The target is a lysozyme inhibitor LprI family protein from Qipengyuania.

Target sequence: MKKLSLVIAASALLFGHSAFAKDGVESIFADEQLSVGQQYSQAADYCANDAYPNEFNCAQALSKRAEAQLAMAVRKYEQVAMLVSNEENSKCSADADVEGSPQCNGADIVTDLMESQRAWELYRSHHCSLEARNSLGGWGASANYWLCNARLIGNRLRNLQAIFRFYETQFEVQ

Starting minibinder sequence: MELSHLEEAKKILEEAKDLDEEDKEDAVEKAGGQMIIYLHQNFGADDDADELVNEIKEIADHFEDVDDAIEILLEIIEELLS

Co-folded model of the target and the binder:
């Protein structure tokens, strides 16, 4: 769908650095005691304490940061999942019924990752639309949608990190 | 593919044409918010979508004539629906 460029008629220059440069948000992400889920939850709460237009800009920047981090994480974990799947397949012996090891007919970790991520994206989109409907519908709805998005991504990142932590150790992938 | 937020924005603005000025101003803000959610759902964190978000916000916040703002936002909606 290429209509976006035609509709904007906007200048080609991208603006957008000041909206995210709030000191409190960067301090939250610098705190190594917090999990990534806690970081996004606290940053979203920080954004929500500002009045428009600061809340709007803060929420937009936080959501953009969260989506970039998730995209990077999913690409990394897809690579780790491929390594795990390849190693498990290389160890397969058809009809090795006396072994207690993972089955050659078992679930493919790559498929499970990608299918779970697709289902989660659908859930996130609808859930955050539901949360946005509780506001008055204006800029508050947009901000609430973005803050919901950031919180859910933080939680998803936390869960993915927990799942793949042991595999990263096995393959020395960081 | 998900047009519920965008179609809601269209309905808000079309119904606003018959309202008084204060209610028209509320409608412009409400429709702007719905349009922004639609853009995020369909384009995500795309830079071109972010520019359109900023344009919608500028139109809704700094109009000289609320009827002009309504018309401009409706034109944007029609382009997105087509």
């Amino acid at each position: 769908m290429k209509k976006l460029s035609l509709v904007i008629a906007a200048s080609a220059l991208l603006f957008g650095h000041s909206a995210f440069a709030k000191d409190g948000v960067e301090s939250i992400f610098a705190d190594e005691q917090l999990s990534v889920g806690q970081q996004y939850s606290q940053a979203a709460d920080y954004c929500a304490n500002d009045a428009y237009p600061n809340e709007f800009n803060c929420a937009q920047a936080l959501s953009k940061r969260a989506e970039a981090q998730l995209a990077m994480a999913v690409r990394k974990y897809e690579q780790v999942a491929m390594l795990v799947s390849n190693e498990e397949n290389s160890k397969c012996s058809a009809d090795a019924d006396v072994e207690g090891s993972p089955q050659c007919n078992g679930a493919d970790i790559v498929t499970d990752l990608m299918e779970s991520q697709r289902a989660w994206e659908l859930y996130r989109s609808h859930h955050c639309s539901l949360e946005a409907r509780n506001s008055l519908g204006g800029w508050g709805a947009s901000a609430n949608y973005w803050l919901c998005n950031a919180r859910l991504i933080g939680n998803r990142l936390r869960n993915l990190q927990a799942i793949f932590r042991f595999y990263e150790t096995q393959f020395e992938v960081q | 593919m998900e047009l519920s937020h965008l179609e809601e924005a269209k309905k808000i603005l079309e119904e606003a044409k018959d309202l008084d000025e204060e209610d028209k101003e509320d409608a412009v803000e409400k429709a702007g918010g719905q349009m922004i959610i639609y853009l995020h759902q369909n384009f995500g964190a795309d830079d071109d979508a972010d520019e359109l978000v900023n344009e919608i916000k500028e139109i809704a916040d700094h109009f000289e004539d609320v009827d002009d703002a309504i018309e401009i936002l409706l034109e944007i909606i029609e382009e997105l629906l087509s």

All structures and outcomes here are computed, not measured, and real binding may differ.

## A45L

Q: The binder's loop residue A45 rests against target E67 and hydrogen-bonds to it through the backbone. Could A45L cost the binder some of its grip?

A: No, the predicted grip stays as before, so the starting design stands. Leucine still leans on E67 but finds no new partner. The backbone hydrogen bond disappears, as does a salt bridge from binder D47 to target K64.

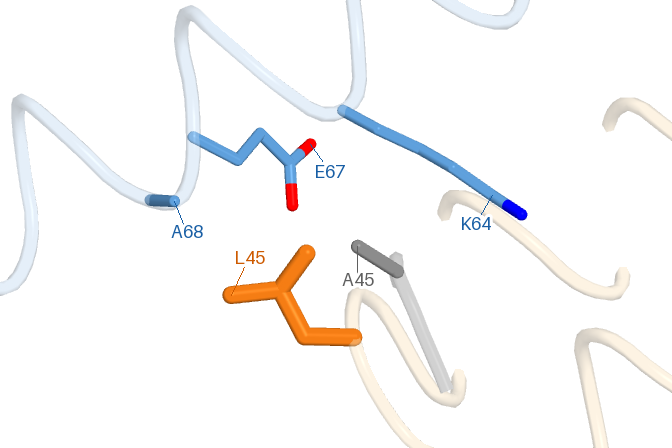
A45L beside target K64, E67 and A68, with the old side chain in gray, the new one in orange and target residues in blue. Throughout, dashed lines are the polar contacts of just the one model drawn; the text follows the consensus of the predictions, so the two can differ.

## A45H

Q: Would A45H, replacing the same alanine beside target E67, count as an affinity-maturing change?

A: Yes, predicted affinity improves, making this the best design so far. Histidine hydrogen-bonds to target S63 and the backbone of K64, and nestles against S63, K64, E67 and W146. The binder shifts, and its H40 gains contact with target N149 while losing a hydrogen bond to W146. A compact ring that can both pack and hydrogen-bond probably suits this partly polar patch.

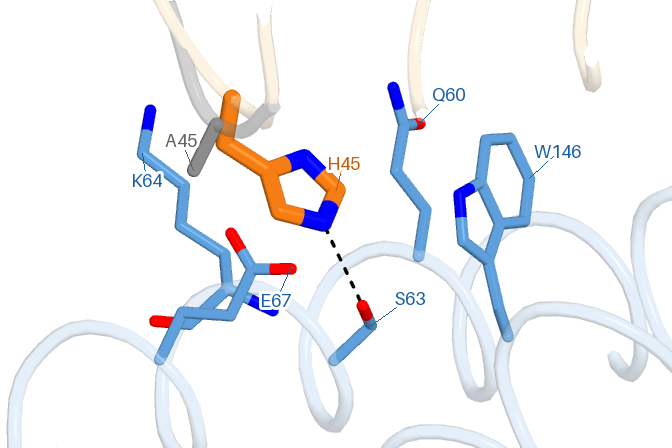
A45H with target Q60, S63, K64, E67 and W146.

## L3T

Q: L3, in the binder's first helix, has no lasting contact with the target. Does L3T improve binding?

A: Yes, the prediction improves, and L3T joins A45H in the best design so far. Threonine makes no steady contact either, and binder Q41 loses a hydrogen bond to target Y145. The contacts don't explain the gain.

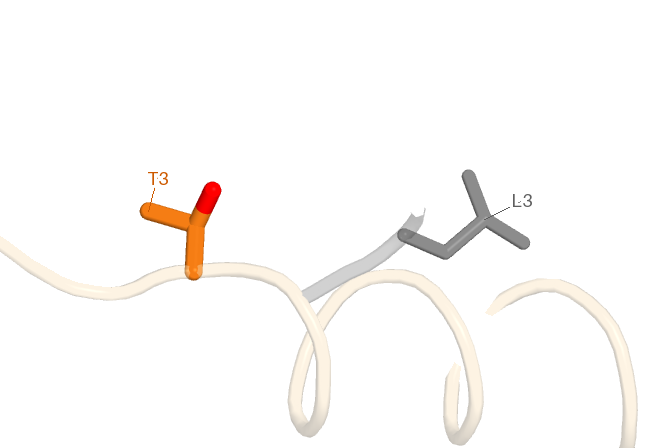
L3T, with the old binder overlaid on the new pose and no target residue near enough to draw.

## E58D

Q: E58, in the binder's third helix, does not engage the target. How does E58D change binding?

A: It leaves predicted binding as is, and is not kept. The shorter side chain carries the same charge and also has no partner.

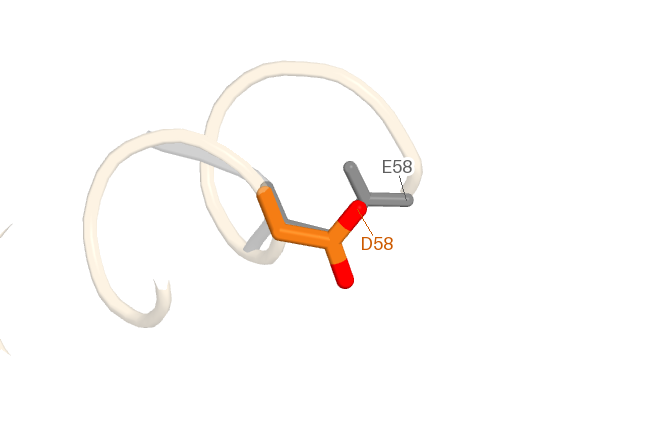
E58D, with no target residue close enough to show.

## N54D

Q: N54, in the binder's third helix, just grazes target Q60. Could N54D boost affinity?

A: No, binding is expected to stay level, so asparagine remains. Aspartate loses the faint contact, which apparently contributes little.

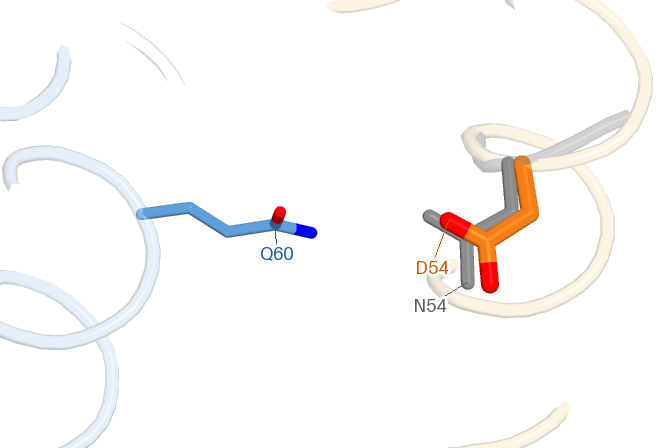
N54D near target Q60.

## Q41E

Q: Q41, in the binder's second helix, hydrogen-bonds to target S125 and S129 and lies against Y145. Could Q41E weaken the binder's hold?

A: Yes, the modelled hold loosens, and glutamine stays. Glutamate keeps the S129 and Y145 contacts but loses the bond to S125, while binder H40 parts from target N149. Glutamine's amide can both donate and accept hydrogen bonds, whereas a charged glutamate only accepts, which may be why it fits less well.

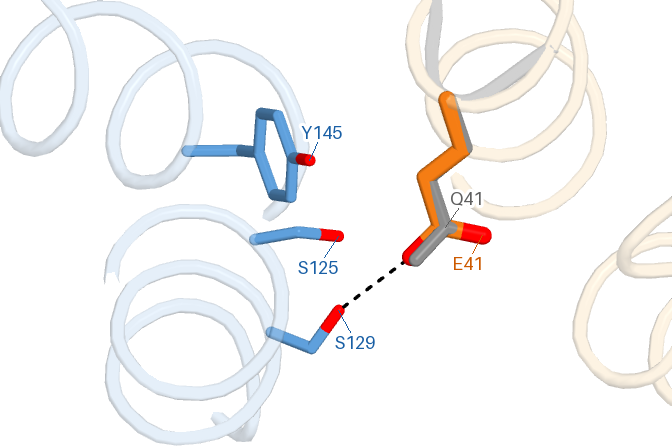
Q41E with target S125, S129 and Y145, the old binder overlaid on the new pose.

## H40S

Q: H40, in the binder's second helix, hydrogen-bonds to target E67 and presses against E67, Y145, W146 and N149. Would H40S mature affinity?

A: Yes, predicted affinity rises by a large margin, and the best design so far becomes L3T+H40S+A45H. Serine gives up E67 and N149, stays against Y145 and hydrogen-bonds to W146. The small hydroxyl may relieve crowding, since binder H45 also uses E67 and W146. A side chain with many neighbors is not necessarily the best fit.

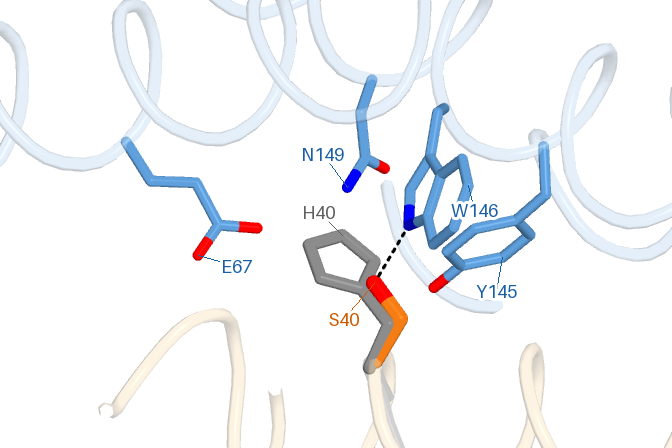
H40S with target E67, Y145, W146 and N149, the old binder overlaid on the new pose.

## E29L

Q: E29, in the binder's second helix, rests on target W139. Is the E29L mutant a better binder?

A: No, it is predicted to be neither better nor worse, and is set aside. Leucine rests on the same tryptophan, suggesting that this contact needs a stretch of carbon chain more than a charge.

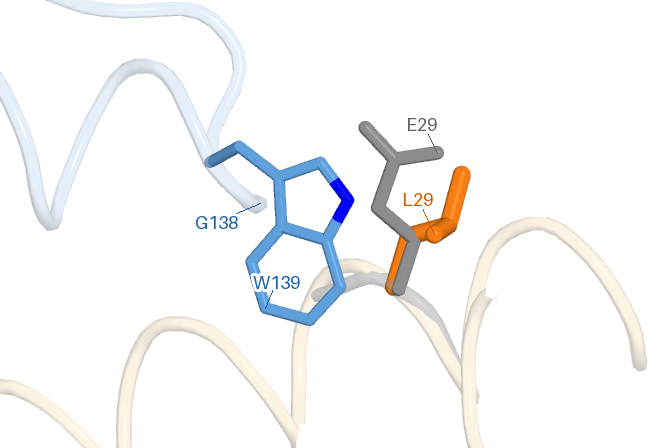
E29L beside target G138 and W139.

## I56T

Q: I56, in the binder's third helix, only brushes target W139. What does I56T do to binding?

A: Computed binding holds steady, and isoleucine stays. Threonine has no lasting target contact, and binder H45 gains a backbone hydrogen bond to target E67, with no evident net benefit.

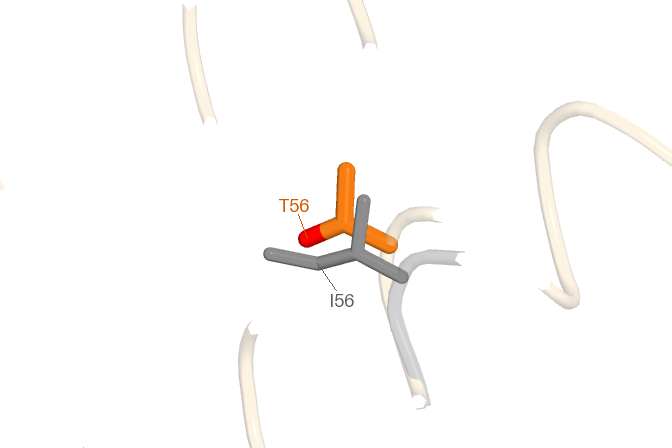
I56T, with no target residue within drawing range.

## L52F

Q: L52, in the binder's third helix, forms no stable contact with the target. Could L52F strengthen binding?

A: No, predicted binding stays level, and the mutation is dropped. The larger aromatic ring finds no steady partner on the target.

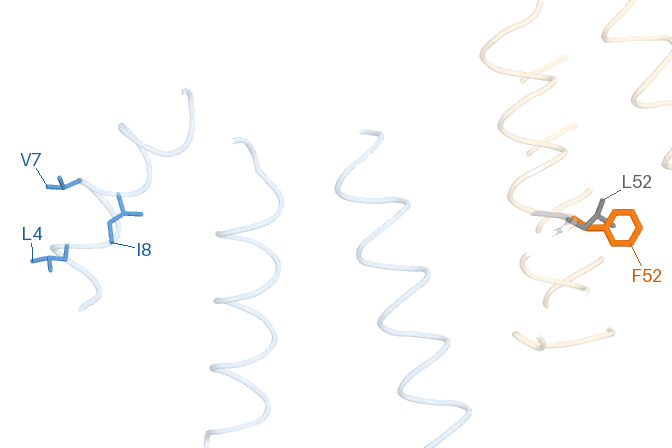
L52F with target L4, V7 and I8.

## L52M

Q: Could L52M, at that same unengaged leucine, cost the binder some grip?

A: No, the modelled grip is about the same, and leucine is retained. Flexible methionine also fails to engage the target, so this position seems to tolerate different hydrophobic shapes.

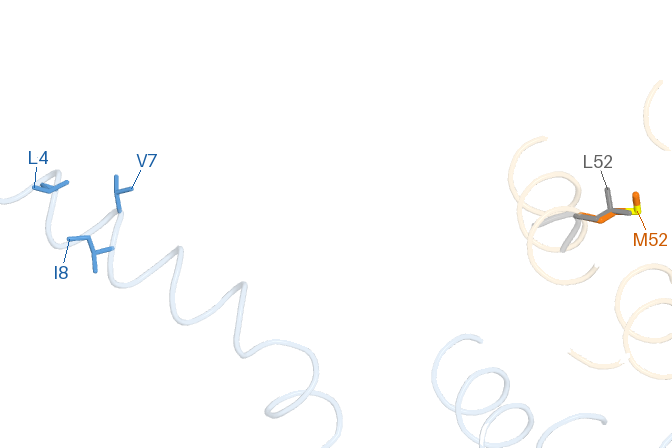
L52M with target L4, V7 and I8.

## H45Y

Q: The binder's loop residue H45 hydrogen-bonds to target S63 and sits against S63, K64, E67 and W146. Would H45Y be an affinity-maturing mutation?

A: No, predicted affinity falls sharply, so histidine stays. Tyrosine still touches K64 and E67, but lies toward target A68 and A71, abandoning S63 and W146. The salt bridge from binder D47 to target K64 returns without making up the loss. The longer ring probably cannot settle where histidine does.

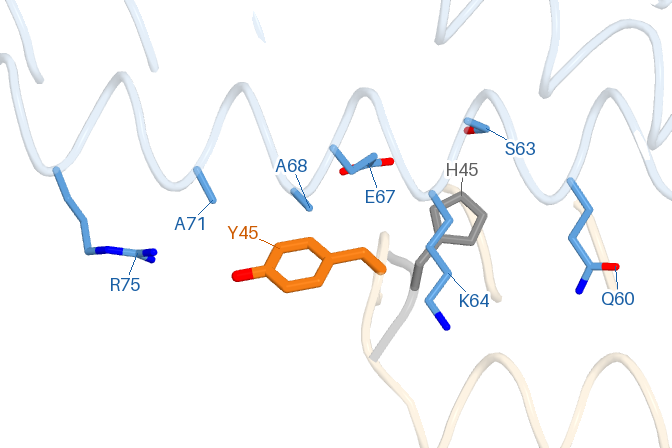
H45Y with target Q60, S63, K64, E67, A68, A71 and R75.

## E79I

Q: E79, in the binder's fourth helix, has no regular partner on the target. Does E79I represent an improvement?

A: No, computed binding is neither better nor worse, and E79 remains. Isoleucine adds hydrophobic surface but makes no lasting target contact with it.

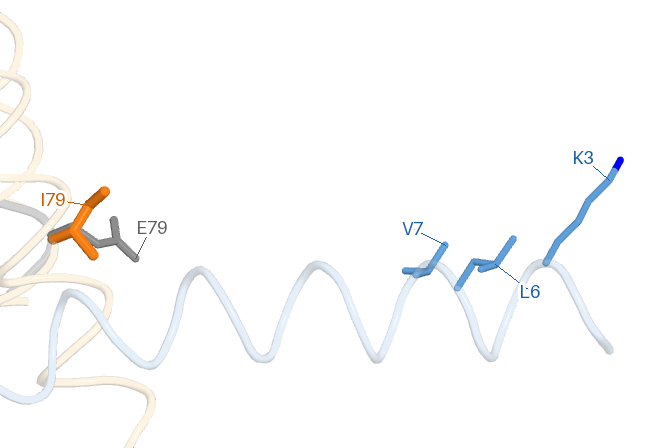
E79I with target K3, L6 and V7.

## L39A

Q: L39, in the binder's second helix, makes no steady target contact. How does L39A affect binding?

A: Predicted binding is essentially unchanged, and the mutant is not carried forward. Alanine makes no contact either. Elsewhere, binder S40 gains packing with target W146 and binder D61 with target Y52, while binder K57 loses its packing on target W139 and D61 its hydrogen bond to it. These shifts may offset one another.

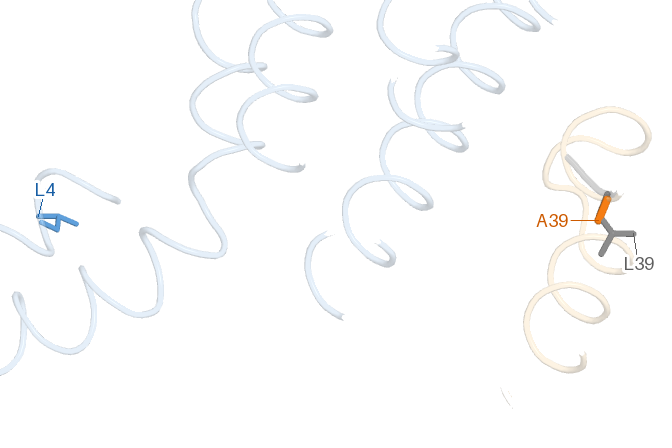
L39A near target L4.

## N54A

Q: The binder's N54 makes only glancing contact with target Q60. Could N54A boost affinity?

A: No, affinity is expected to stay level, and N54 is kept. Alanine loses the contact just as aspartate does, another sign that the amide adds little here.

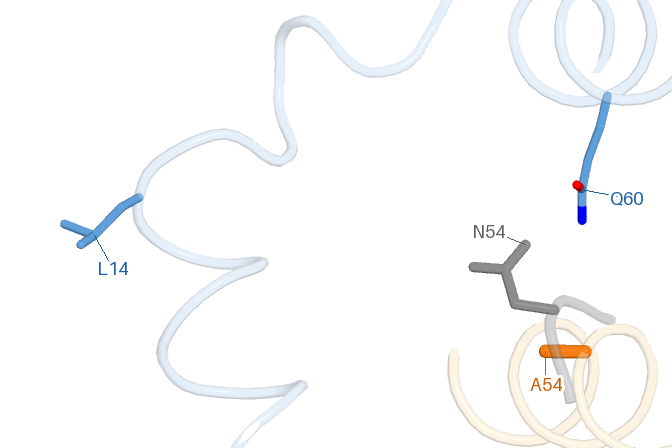
N54A with target L14 and Q60.

## S82T

Q: S82, the binder's last residue, has no settled contact with the target. Could S82T loosen the grip?

A: No, the predicted grip stays as before, and serine remains. Threonine's extra methyl group brings no new interaction with the target.

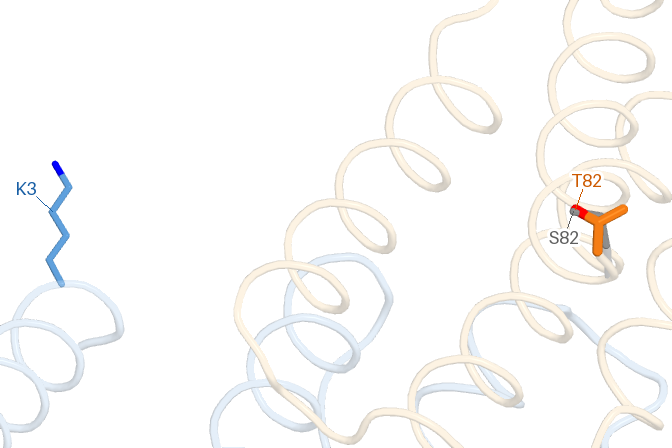
S82T near target K3.

## H45Q

Q: Binder H45 touches target S63, K64, E67 and W146, with a hydrogen bond to S63. Would H45Q mature affinity?

A: No, it erodes predicted affinity, and histidine is retained. Glutamine keeps only the packing against E67. Being able to hydrogen-bond is apparently not enough: of the residues tried here, only histidine reaches S63 and W146, probably thanks to its ring's size and shape.

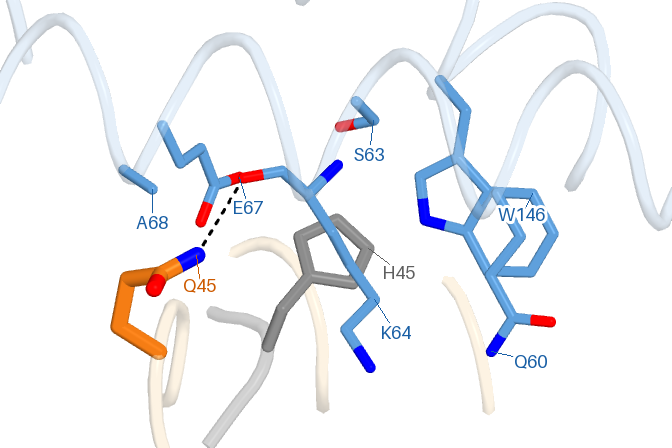
H45Q with target Q60, S63, K64, E67, A68 and W146.

## D46E

Q: D46, in the binder loop next to H45, holds no steady target contact. Does D46E improve binding?

A: No, modelled binding is about the same, so the mutation is left out. The longer acidic side chain still finds no partner.

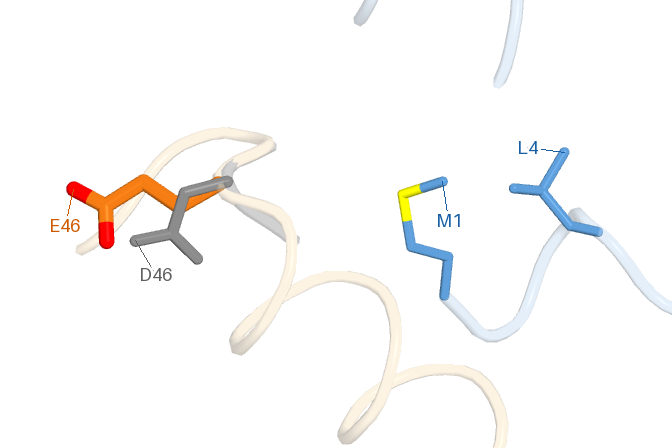
D46E with target M1 and L4.

## What the target wants

The best design overall is L3T+H40S+A45H. It is predicted to bind far better than the starting design, with a confidently modelled interface.

Final sequence: METSHLEEAKKILEEAKDLDEEDKEDAVEKAGGQMIIYLSQNFGHDDDADELVNEIKEIADHFEDVDDAIEILLEIIEELLS

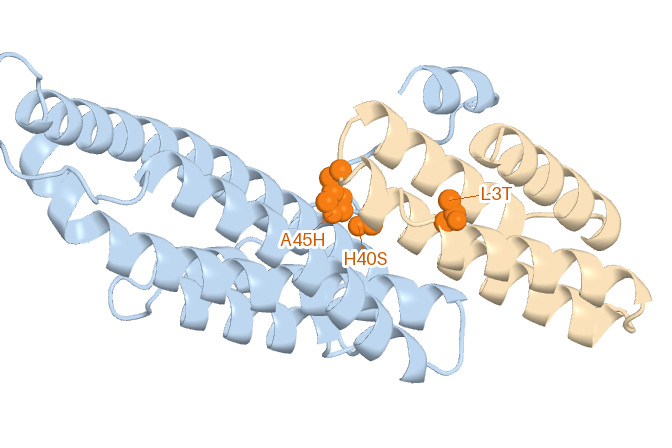
The final complex, with the target in pale blue, the binder in pale orange and the side chains that differ from the start as orange spheres.

The predictions favor a binder that covers the target's aromatic residues. Binder I36 lies against target F56, W139, S142 and W146, and binder I37 against target A141, S142 and Y145. Binder E29, K57, A60 and D61 gather around target W139. Polar contacts add to this, with binder H5 hydrogen-bonding to target S129 and binder D50 forming a salt bridge with target K64. Of these positions only 29 is varied, and it takes glutamate or leucine equally well.

The clearest predicted preferences lie at binder positions 40, 41 and 45. Position 40 favors a small serine, hydrogen-bonded to target W146, over histidine. Position 41 favors a neutral glutamine that bonds to both target S125 and S129. Position 45 favors histidine, which spans target S63, K64, E67 and W146. Threonine at binder position 3 also helps, for no visible reason.

The predictions argue against glutamate at 41, glutamine at 45 and especially tyrosine at 45. Apart from L3T, mutations at binder positions with little or no target contact leave predicted binding about where it is.